The target is a DUF1266 domain-containing protein from Streptomyces, possibly a single domain of it, and the starting design is a helical minibinder of 64 residues. All structures and binding effects described here are model predictions, and experiments might show something different.

Target sequence: MFYPLKRVNPTNCRVSLQQSCDITSPESLHSTLHWLSSEGHRRQMASAIGHPTVAWGFGRYITVTRLAFGAGFIGEAGTWQLLANAVAPVAQTYSSWQAFARGFVTARGSWMRNAGNEWSGSHEETVQVVHRLLDPTYSSSLWQQVPWEAIHHSGHMPA

Starting design: DDDDDFFIFIVDTFISLIAVVTGRSWEEVLEELIDNDKDPFLRRLLRNLLDFDVDDIFSKFLSF

Computed backbone of the complex, before any changes:
């Protein structure tokens, strides 16, 4: 059985969805997921942080979907299908795990510039950690065991 | 720390995509990454992900 998120507290999941996304029902959930996967969201991110990124939008889409499962808005099968819907747009946008990771790191760099470099921590350290996860000379080869081409032949039926 | 939270957001997204692609649970993918990673710093970060309250961390990145 596939469990998309370790359930911690359904009430906390509902509060987070309401406070962060104004999600209070299955209808508002599906509207938000549609927005997060849309070109309109991508254009809004480009305006807000100076860098459009598909990876960041789908990262948020995945997170919202998993919280919605934890909150009880959707069942396991519905959660699995919604998560699988992110696969094709990601695969169409990026040609490798490294390119997908660069989308996140670039979005973080834009956030730091917009915040005037007053963020705690180090952007360079974040870049190094992501590179270590994906570089076979520094880290385990789990990403090599799941080649990017496999994203089109997942064990779950993409839409 | 905002850097730690952003690390967790990226890694959680990667694990979720791998879980979807391979038909495995989120925890199975994370534990395999921990077991196969030879970098002590990455292993420590990945172990911390098992203990995080995911709903508190991700609210920072969900605001529109």
């Amino acid at each position: 059985m596939f469990y998309p998120l370790k359930r911690v507290n359904p009430t906390n999941c509902r509060v987070s969805l309401q406070q962060s996304c104004d999600i209070t029902s299955p209808e508002s959930l599906h509207s938000t997921l549609h927005w997060l996967s849309s070109e309109g969201h991508r254009r809004q991110m480009a305006s807000a942080i100076g860098h459009p990124t598909v990876a960041w939008g789908f990262g948020r889409y995945i997170t919202v979907t998993r919280l919605a499962f934890g909150a009880g808005f959707i069942g396991e099968a519905g959660t699995w299908q919604l998560l699988a819907n992110a696969v094709a747009p990601v695969a169409q946008t990026y040609s490798s795990w490294q390119a997908f990771a660069r989308g996140f790191v670039t979005a973080r760099g834009s956030w730091m510039r917009n915040a005037g470099n007053e963020w705690s921590g180090s952007h360079e350290e974040t870049v190094q950690v992501v590179h270590r996860l994906l570089d076979p000379t520094y880290s385990s080869s789990l990403w090599q065991q799941v080649p990017w081409e496999a994203i089109h032949h997942s064990g779950h039926m993409p839409a | 720390d905002d850097d730690d939270d952003f690390f967790i957001f990226i890694v959680d997204t990667f694990i979720s995509l791998i879980a979807v692609v391979t038909g495995r649970s989120w925890e199975e993918v994370l534990e395999e990454l921990i077991d196969n990673d030879k970098d002590p710093f990455l292993r420590r970060l990945l172990r911390n992900l098992l203990d995080f309250d995911v709903d508190d961390i991700f609210s920072k990145f969900l605001s529109f």

The binder lays its first helix along a largely hydrophobic stretch of the target that includes Trp56, Trp80, Trp97, Phe100 and Phe104. Its fourth helix rests near target Arg60 and Thr63, while the middle helices reach target Leu133 and Leu142. Binder Asp3, Asp12 and Asp39 form salt bridges with target Arg108, Arg66 and Arg132, respectively. Each variant is made from the best design so far and compared with it.

## Variant 1: position 19

Ala19Trp enlarges a first-helix residue that only grazes target Trp80 and His156. Predicted binding is weaker, and the change is dropped. The variant has no reliable placement on the target, perhaps because an indole ring needs more room than this site offers.

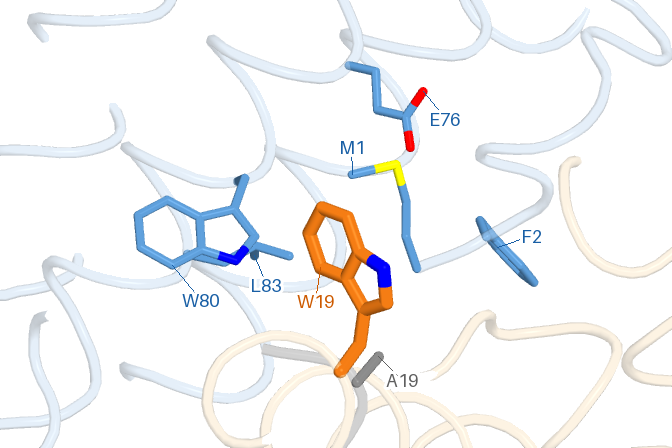
Ala19Trp near target Trp80 and Leu83, with the old side chain in gray, the new one in orange and target residues in blue. These views use one predicted model apiece and draw its polar contacts as dashes; the description keeps to bonds found in a majority of the models.

## Variant 2: position 62

Leu62Ala shortens a fourth-helix side chain that lies against target Cys21, Arg60, Thr63 and Val64. The variant scores about level with the starting design, which stays. Alanine retains Arg60 and Thr63, and binder Phe58 picks up target Ser20 and Cys21, possibly making up for the lost packing.

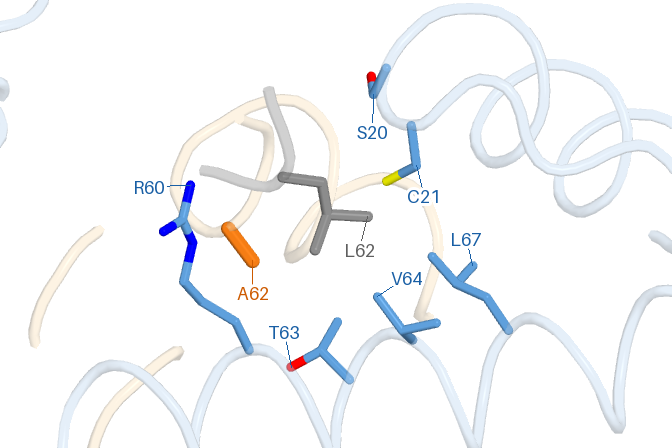
Leu62Ala beside target Cys21, Arg60, Thr63 and Val64.

## Variant 3: position 9

Phe9Ser removes a first-helix ring that contacts target Trp56, Gly59, Arg60 and Phe104. Predicted binding hardly moves, and the change is not kept. Serine merely brushes Phe104, while binder Phe61 now reaches target Gly59. Despite its broad contact, the ring seems dispensable.

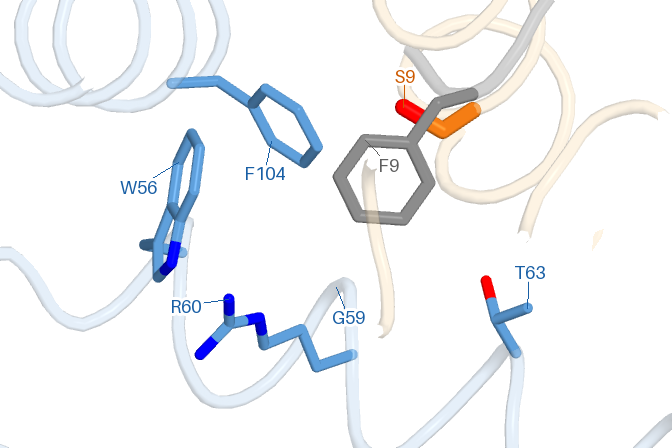
Ser replacing Phe9 among target Trp56, Gly59, Arg60 and Phe104.

## Variant 4: positions 21, 36 and 50

Val21Glu, Asn36Glu and Leu50Ile are made together. Val21 sits against target Ala150 and Ile151, Asn36 has a backbone hydrogen bond with target Ser140, and Leu50 skims target Lys6. The variant comes out behind in the prediction. Its binding mode is uncertain; a carboxylate on the hydrophobic patch at position 21 is a plausible cause, though not an isolated one.

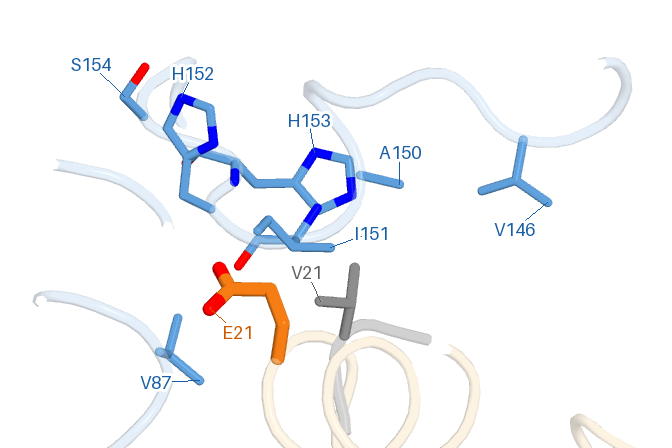
Val21Glu near target Val146, Ala150 and Ile151.

## Variant 5: position 25

Ser25Asn alters a loop residue in glancing contact with target Phe2. Expected affinity is essentially unchanged, so serine stays. Asparagine hydrogen bonds to the backbone of target Met1, but such a peripheral bond may gain little over one with water.

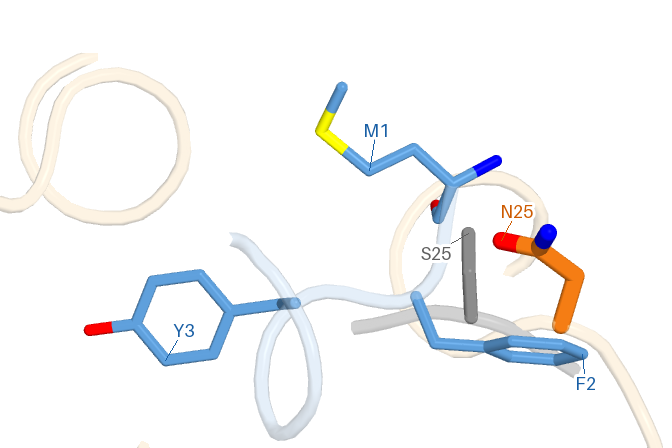
Ser25Asn next to target Met1, Phe2 and Tyr3.

## Variant 6: positions 9, 19, 54 and 55

This variant combines Phe9Tyr, Ala19Gly, Val54Ile and Asp55Lys. Phe9 and Ala19 sit as before, Val54 touches target Leu5, and Asp55 meets target Asn12, Cys13 and Ser16. It scores much like the starting design and is set aside. Tyr9 hydrogen bonds to the backbone of target Arg60 and Ile54 adds target Leu67, while Lys55 keeps only Asn12. Gains and losses may cancel.

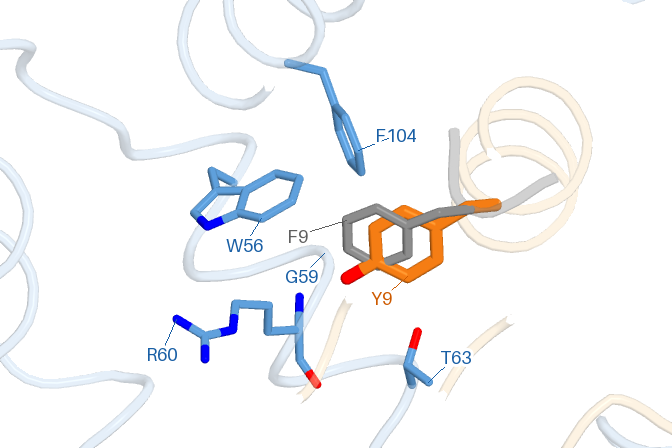
Phe9Tyr with target Trp56, Arg60, Thr63 and Phe104.

## Variant 7: positions 10, 20 and 36

Ile10Tyr and Val20Asp accompany Asn36His. Ile10 contacts target Phe104, Val20 nestles among target Trp80, Leu83 and Ala84, and Asn36 meets target Ser140. Predicted binding is far weaker, with no dependable pose. Burying aspartate in valine's nonpolar site would cost it its hydration, although the other changes may share the blame.

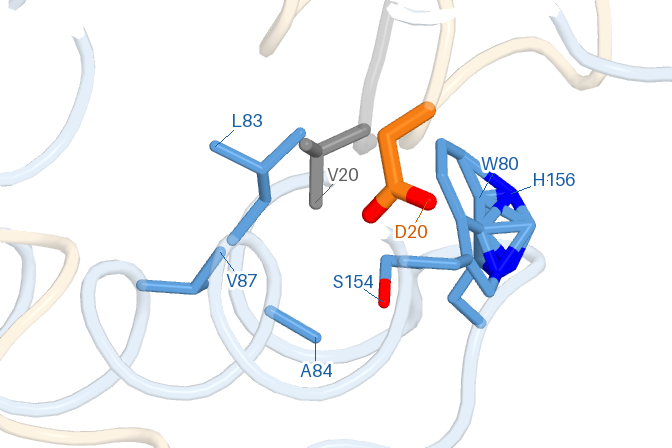
Val20Asp near target Trp80, Leu83 and Ala84, with the variant overlaid on the earlier design's pose.

## Variant 8: positions 6, 25 and 33

Phe6Leu, Ser25Asn and Leu33Gln alter residues that touch target Arg108 and Thr126, Phe2, and Leu142, respectively. The prediction shows no real difference, and none is kept. Leu6 preserves the ring's partners, and Gln33 hydrogen bonds to the backbone of target Ser140 and Leu142, apparently trading packing for polar contact.

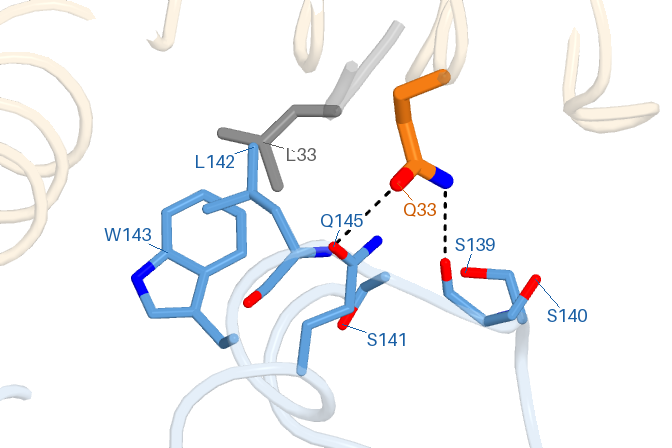
Leu33Gln alongside target Ser140, Ser141 and Leu142.

## Variant 9: positions 9, 29 and 55

Here the changes are Phe9Leu, Val29Met and Asp55Ser. Phe9 lies by target Trp56 and Phe104, Val29 has no consistent partner, and Asp55 sits by target Asn12, Cys13 and Ser16. The variant scores about even, leaving the starting design in place. Leu9 keeps only Phe104, and Met29 reaches target Leu142. Ser55 reproduces the aspartate's contacts, suggesting they do not need a charge.

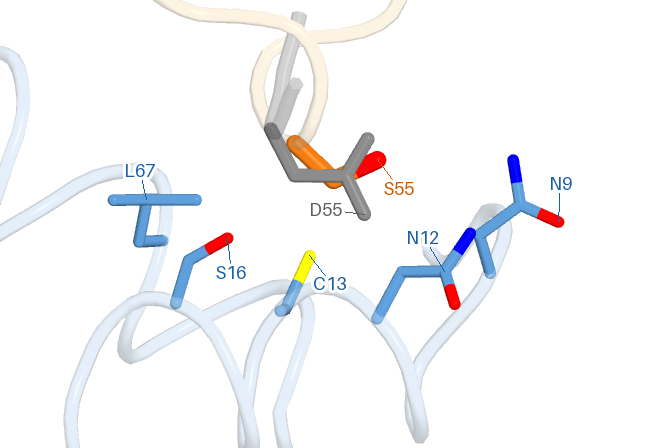
Asp55Ser facing target Asn12, Cys13 and Ser16.

## Variant 10: positions 12, 52 and 58

Asp12Phe replaces the salt-bridge partner of target Arg66, Phe52His alters a loop residue with no steady contact, and Phe58Met changes the side chain on target Thr63. Together they are expected to enhance affinity greatly, and all are carried forward.

Phe12 rests on target Leu5, Met58 retains Thr63, and His52 grazes target Lys6. Binder Asp55 takes over the bridge to Arg66, and binder Leu17 gains target Val87 and Trp148. The design may thus add hydrophobic packing without sacrificing the charge pair, but no single change can be credited.

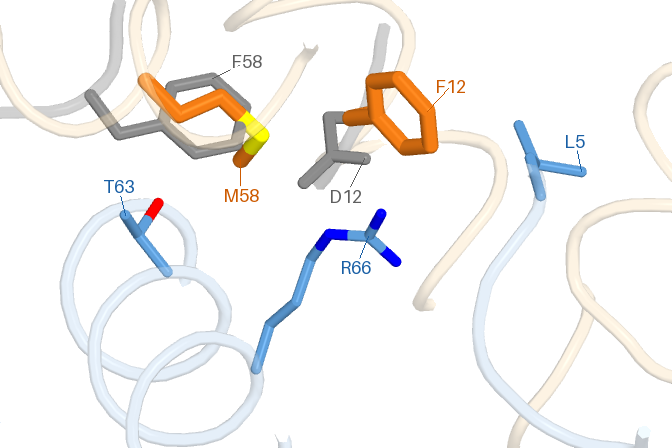
Asp12Phe and Phe58Met with target Leu5, Thr63 and Arg66.

## Variant 11: positions 9, 36, 39 and 52

Phe9Glu, Asn36Leu, Asp39Tyr and His52Asp come together. Phe9 contacts target Trp56, Gly59 and Phe104, Asn36 touches target Ser140, Asp39 pairs with target Arg132, and His52 skims target Lys6. The variant falls far behind in the prediction and cannot be placed with confidence. Position 9 has tolerated serine, tyrosine and leucine, so any harm there probably comes from charge rather than loss of the ring. Removing the Arg132 bridge could also matter.

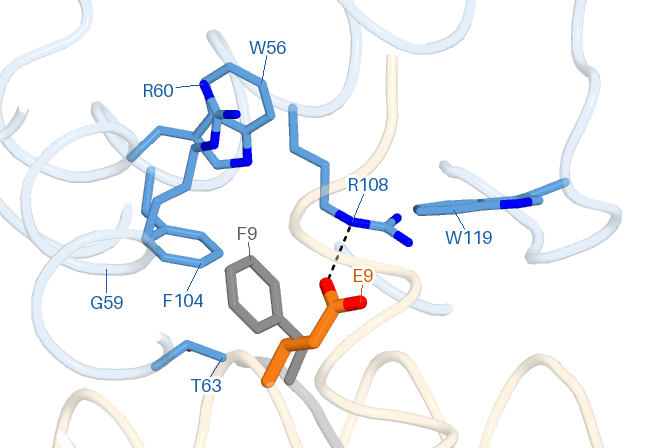
Phe9Glu among target Trp56, Arg60 and Phe104.

## Variant 12: positions 10, 11, 36 and 42

The changes are Ile10Phe, Val11Tyr, Asn36Lys and Leu42Ile. Ile10 touches target Phe104 and Val130, Val11 lacks a steady partner, Asn36 lies on target Ser140, and Leu42 meets target Arg132 and Leu133. Predicted binding is stronger, making this the best design so far.

Phe10 stays on Phe104, Tyr11 and Ile42 both contact Leu133, and Lys36 hydrogen bonds to target Gln145. The larger aromatic side chains may cover this nonpolar surface more fully, though their share of the gain is unknown.

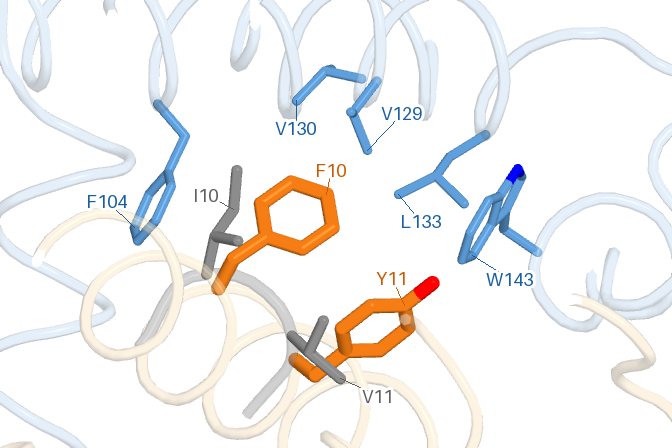
Ile10Phe and Val11Tyr against target Phe104, Val130 and Leu133.

## Variant 13: positions 6, 16, 49 and 62

Phe6Tyr joins Ser16Thr, Leu49Ala and Leu62His. Phe6 now sits among target Trp56, Phe104, Arg108 and Thr126, and Ser16 touches target Ile62. Leu49 has no regular target contact, while Leu62 lies on the patch around target Cys21 and Val64. The set is expected to reduce affinity sharply, and no convincing pose emerges. Polar groups at the packed positions 6 and 62 are possible causes, as is a looser binder fold without Leu49.

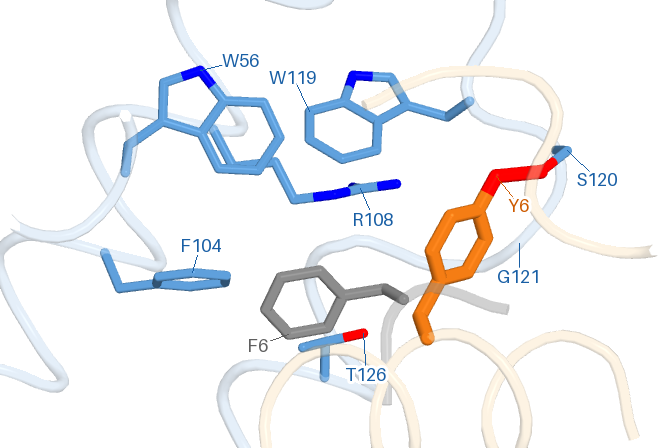
Phe6Tyr surrounded by target Trp56, Phe104, Arg108 and Thr126.

## Variant 14: position 58

Met58Ser shortens the side chain resting on target Thr63. The variant scores below the best design so far. Serine makes no lasting contact, and binder Asp55 loses target Arg66 and Leu67, although binder Asp53 picks up the arginine. Since phenylalanine and methionine both reach Thr63, nonpolar bulk probably helps seat the fourth helix.

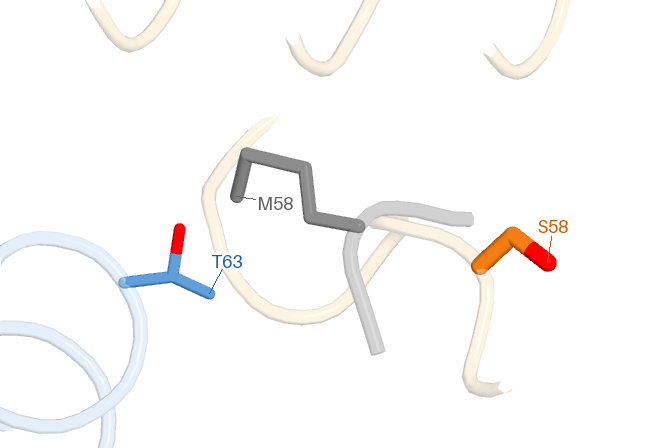
Met58Ser opposite target Thr63.

## Variant 15: position 47

Arg47Glu reverses the charge of a third-helix residue with no steady target contact. Predicted binding stays about the same, and arginine is retained. Glutamate finds no partner either, which likely explains the indifference.

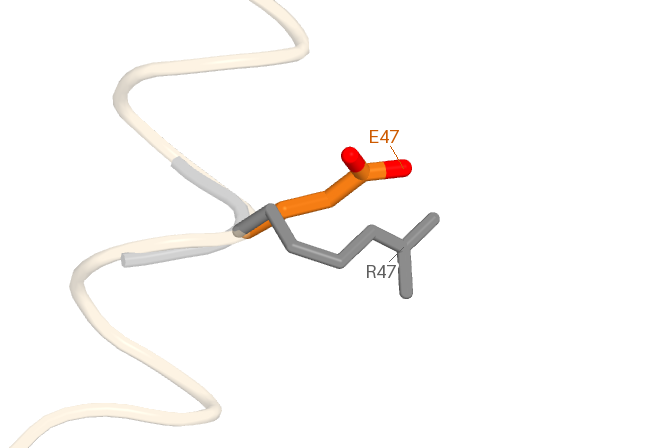
Arg47Glu, with no target residue near enough to be drawn.

## Variant 16: positions 6, 25, 49 and 52

This variant carries Phe6Leu, Ser25Ala, Leu49Ala and His52Tyr. Phe6 contacts target Trp56, Phe104, Arg108 and Thr126, Ser25 brushes target Met1, and the other two have no consistent partners. It scores far below the best design so far.

The binder shifts, Leu6 keeps only Arg108, and binder Asp2 loses target Trp119 and Ser120. Leucine was tolerated in variant 8, so either the ring matters more in this design or another change is responsible. Leu49Ala, shared with variant 13, is a candidate that target contacts cannot account for.

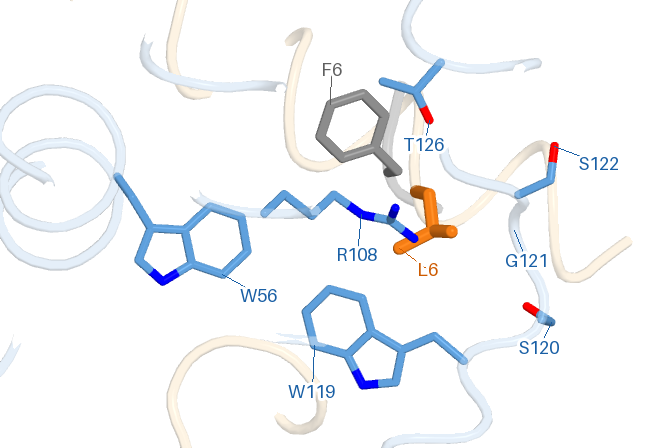
Phe6Leu near target Trp56, Arg108 and Thr126.

## Variant 17: position 16

Ser16Thr, now on its own, adds a methyl group to the binder residue touching target Ile62. The variant comes out ahead in the prediction and is kept. Threonine holds Ile62 and also reaches target Leu83, probably filling a small hydrophobic gap. Its companions in variant 13 evidently masked this benefit.

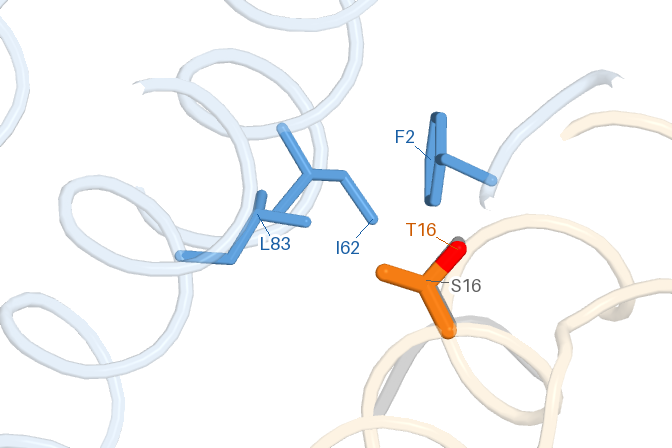
Ser16Thr with target Phe2, Ile62 and Leu83.

## The final design

The best design overall is variant 17, which carries Ile10Phe, Val11Tyr, Asp12Phe, Ser16Thr, Asn36Lys, Leu42Ile, Phe52His and Phe58Met. Its predicted binding is far stronger than the starting design's, and its interface is modelled with confidence.

Final design: DDDDDFFIFFYFTFITLIAVVTGRSWEEVLEELIDKDKDPFIRRLLRNLLDHDVDDIMSKFLSF

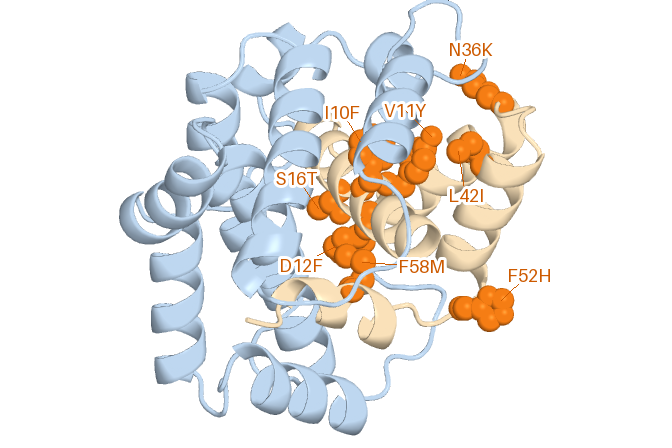
The final complex, with the target in pale blue, the binder in pale orange and side chains that differ from the start as orange spheres.

## What the target wants

The predictions favor a hydrophobic first helix. Binder Phe6, Phe10 and Phe14 gather around target Phe104, and binder Leu17 meets target Trp97 and Phe100, although positions 14 and 17 were never varied. Aromatic residues at binder positions 10, 11 and 12 belong to sets that improve the prediction. Single changes give the clearest guidance: threonine over serine at 16, alanine over tryptophan at 19, and methionine over serine at 58.

Around this core, the final model pairs binder Asp3 and Asp55 with target Arg108 and Arg66. Binder positions 25 and 47 appear permissive, and 9 and 62 tolerate smaller neutral side chains in the starting design. On the less certain evidence of combined changes, the predictions favor keeping Leu49, keeping small hydrophobic residues at 20 and 21, and avoiding acidic side chains at 9, 20 and 21, where the binder faces largely nonpolar target surface.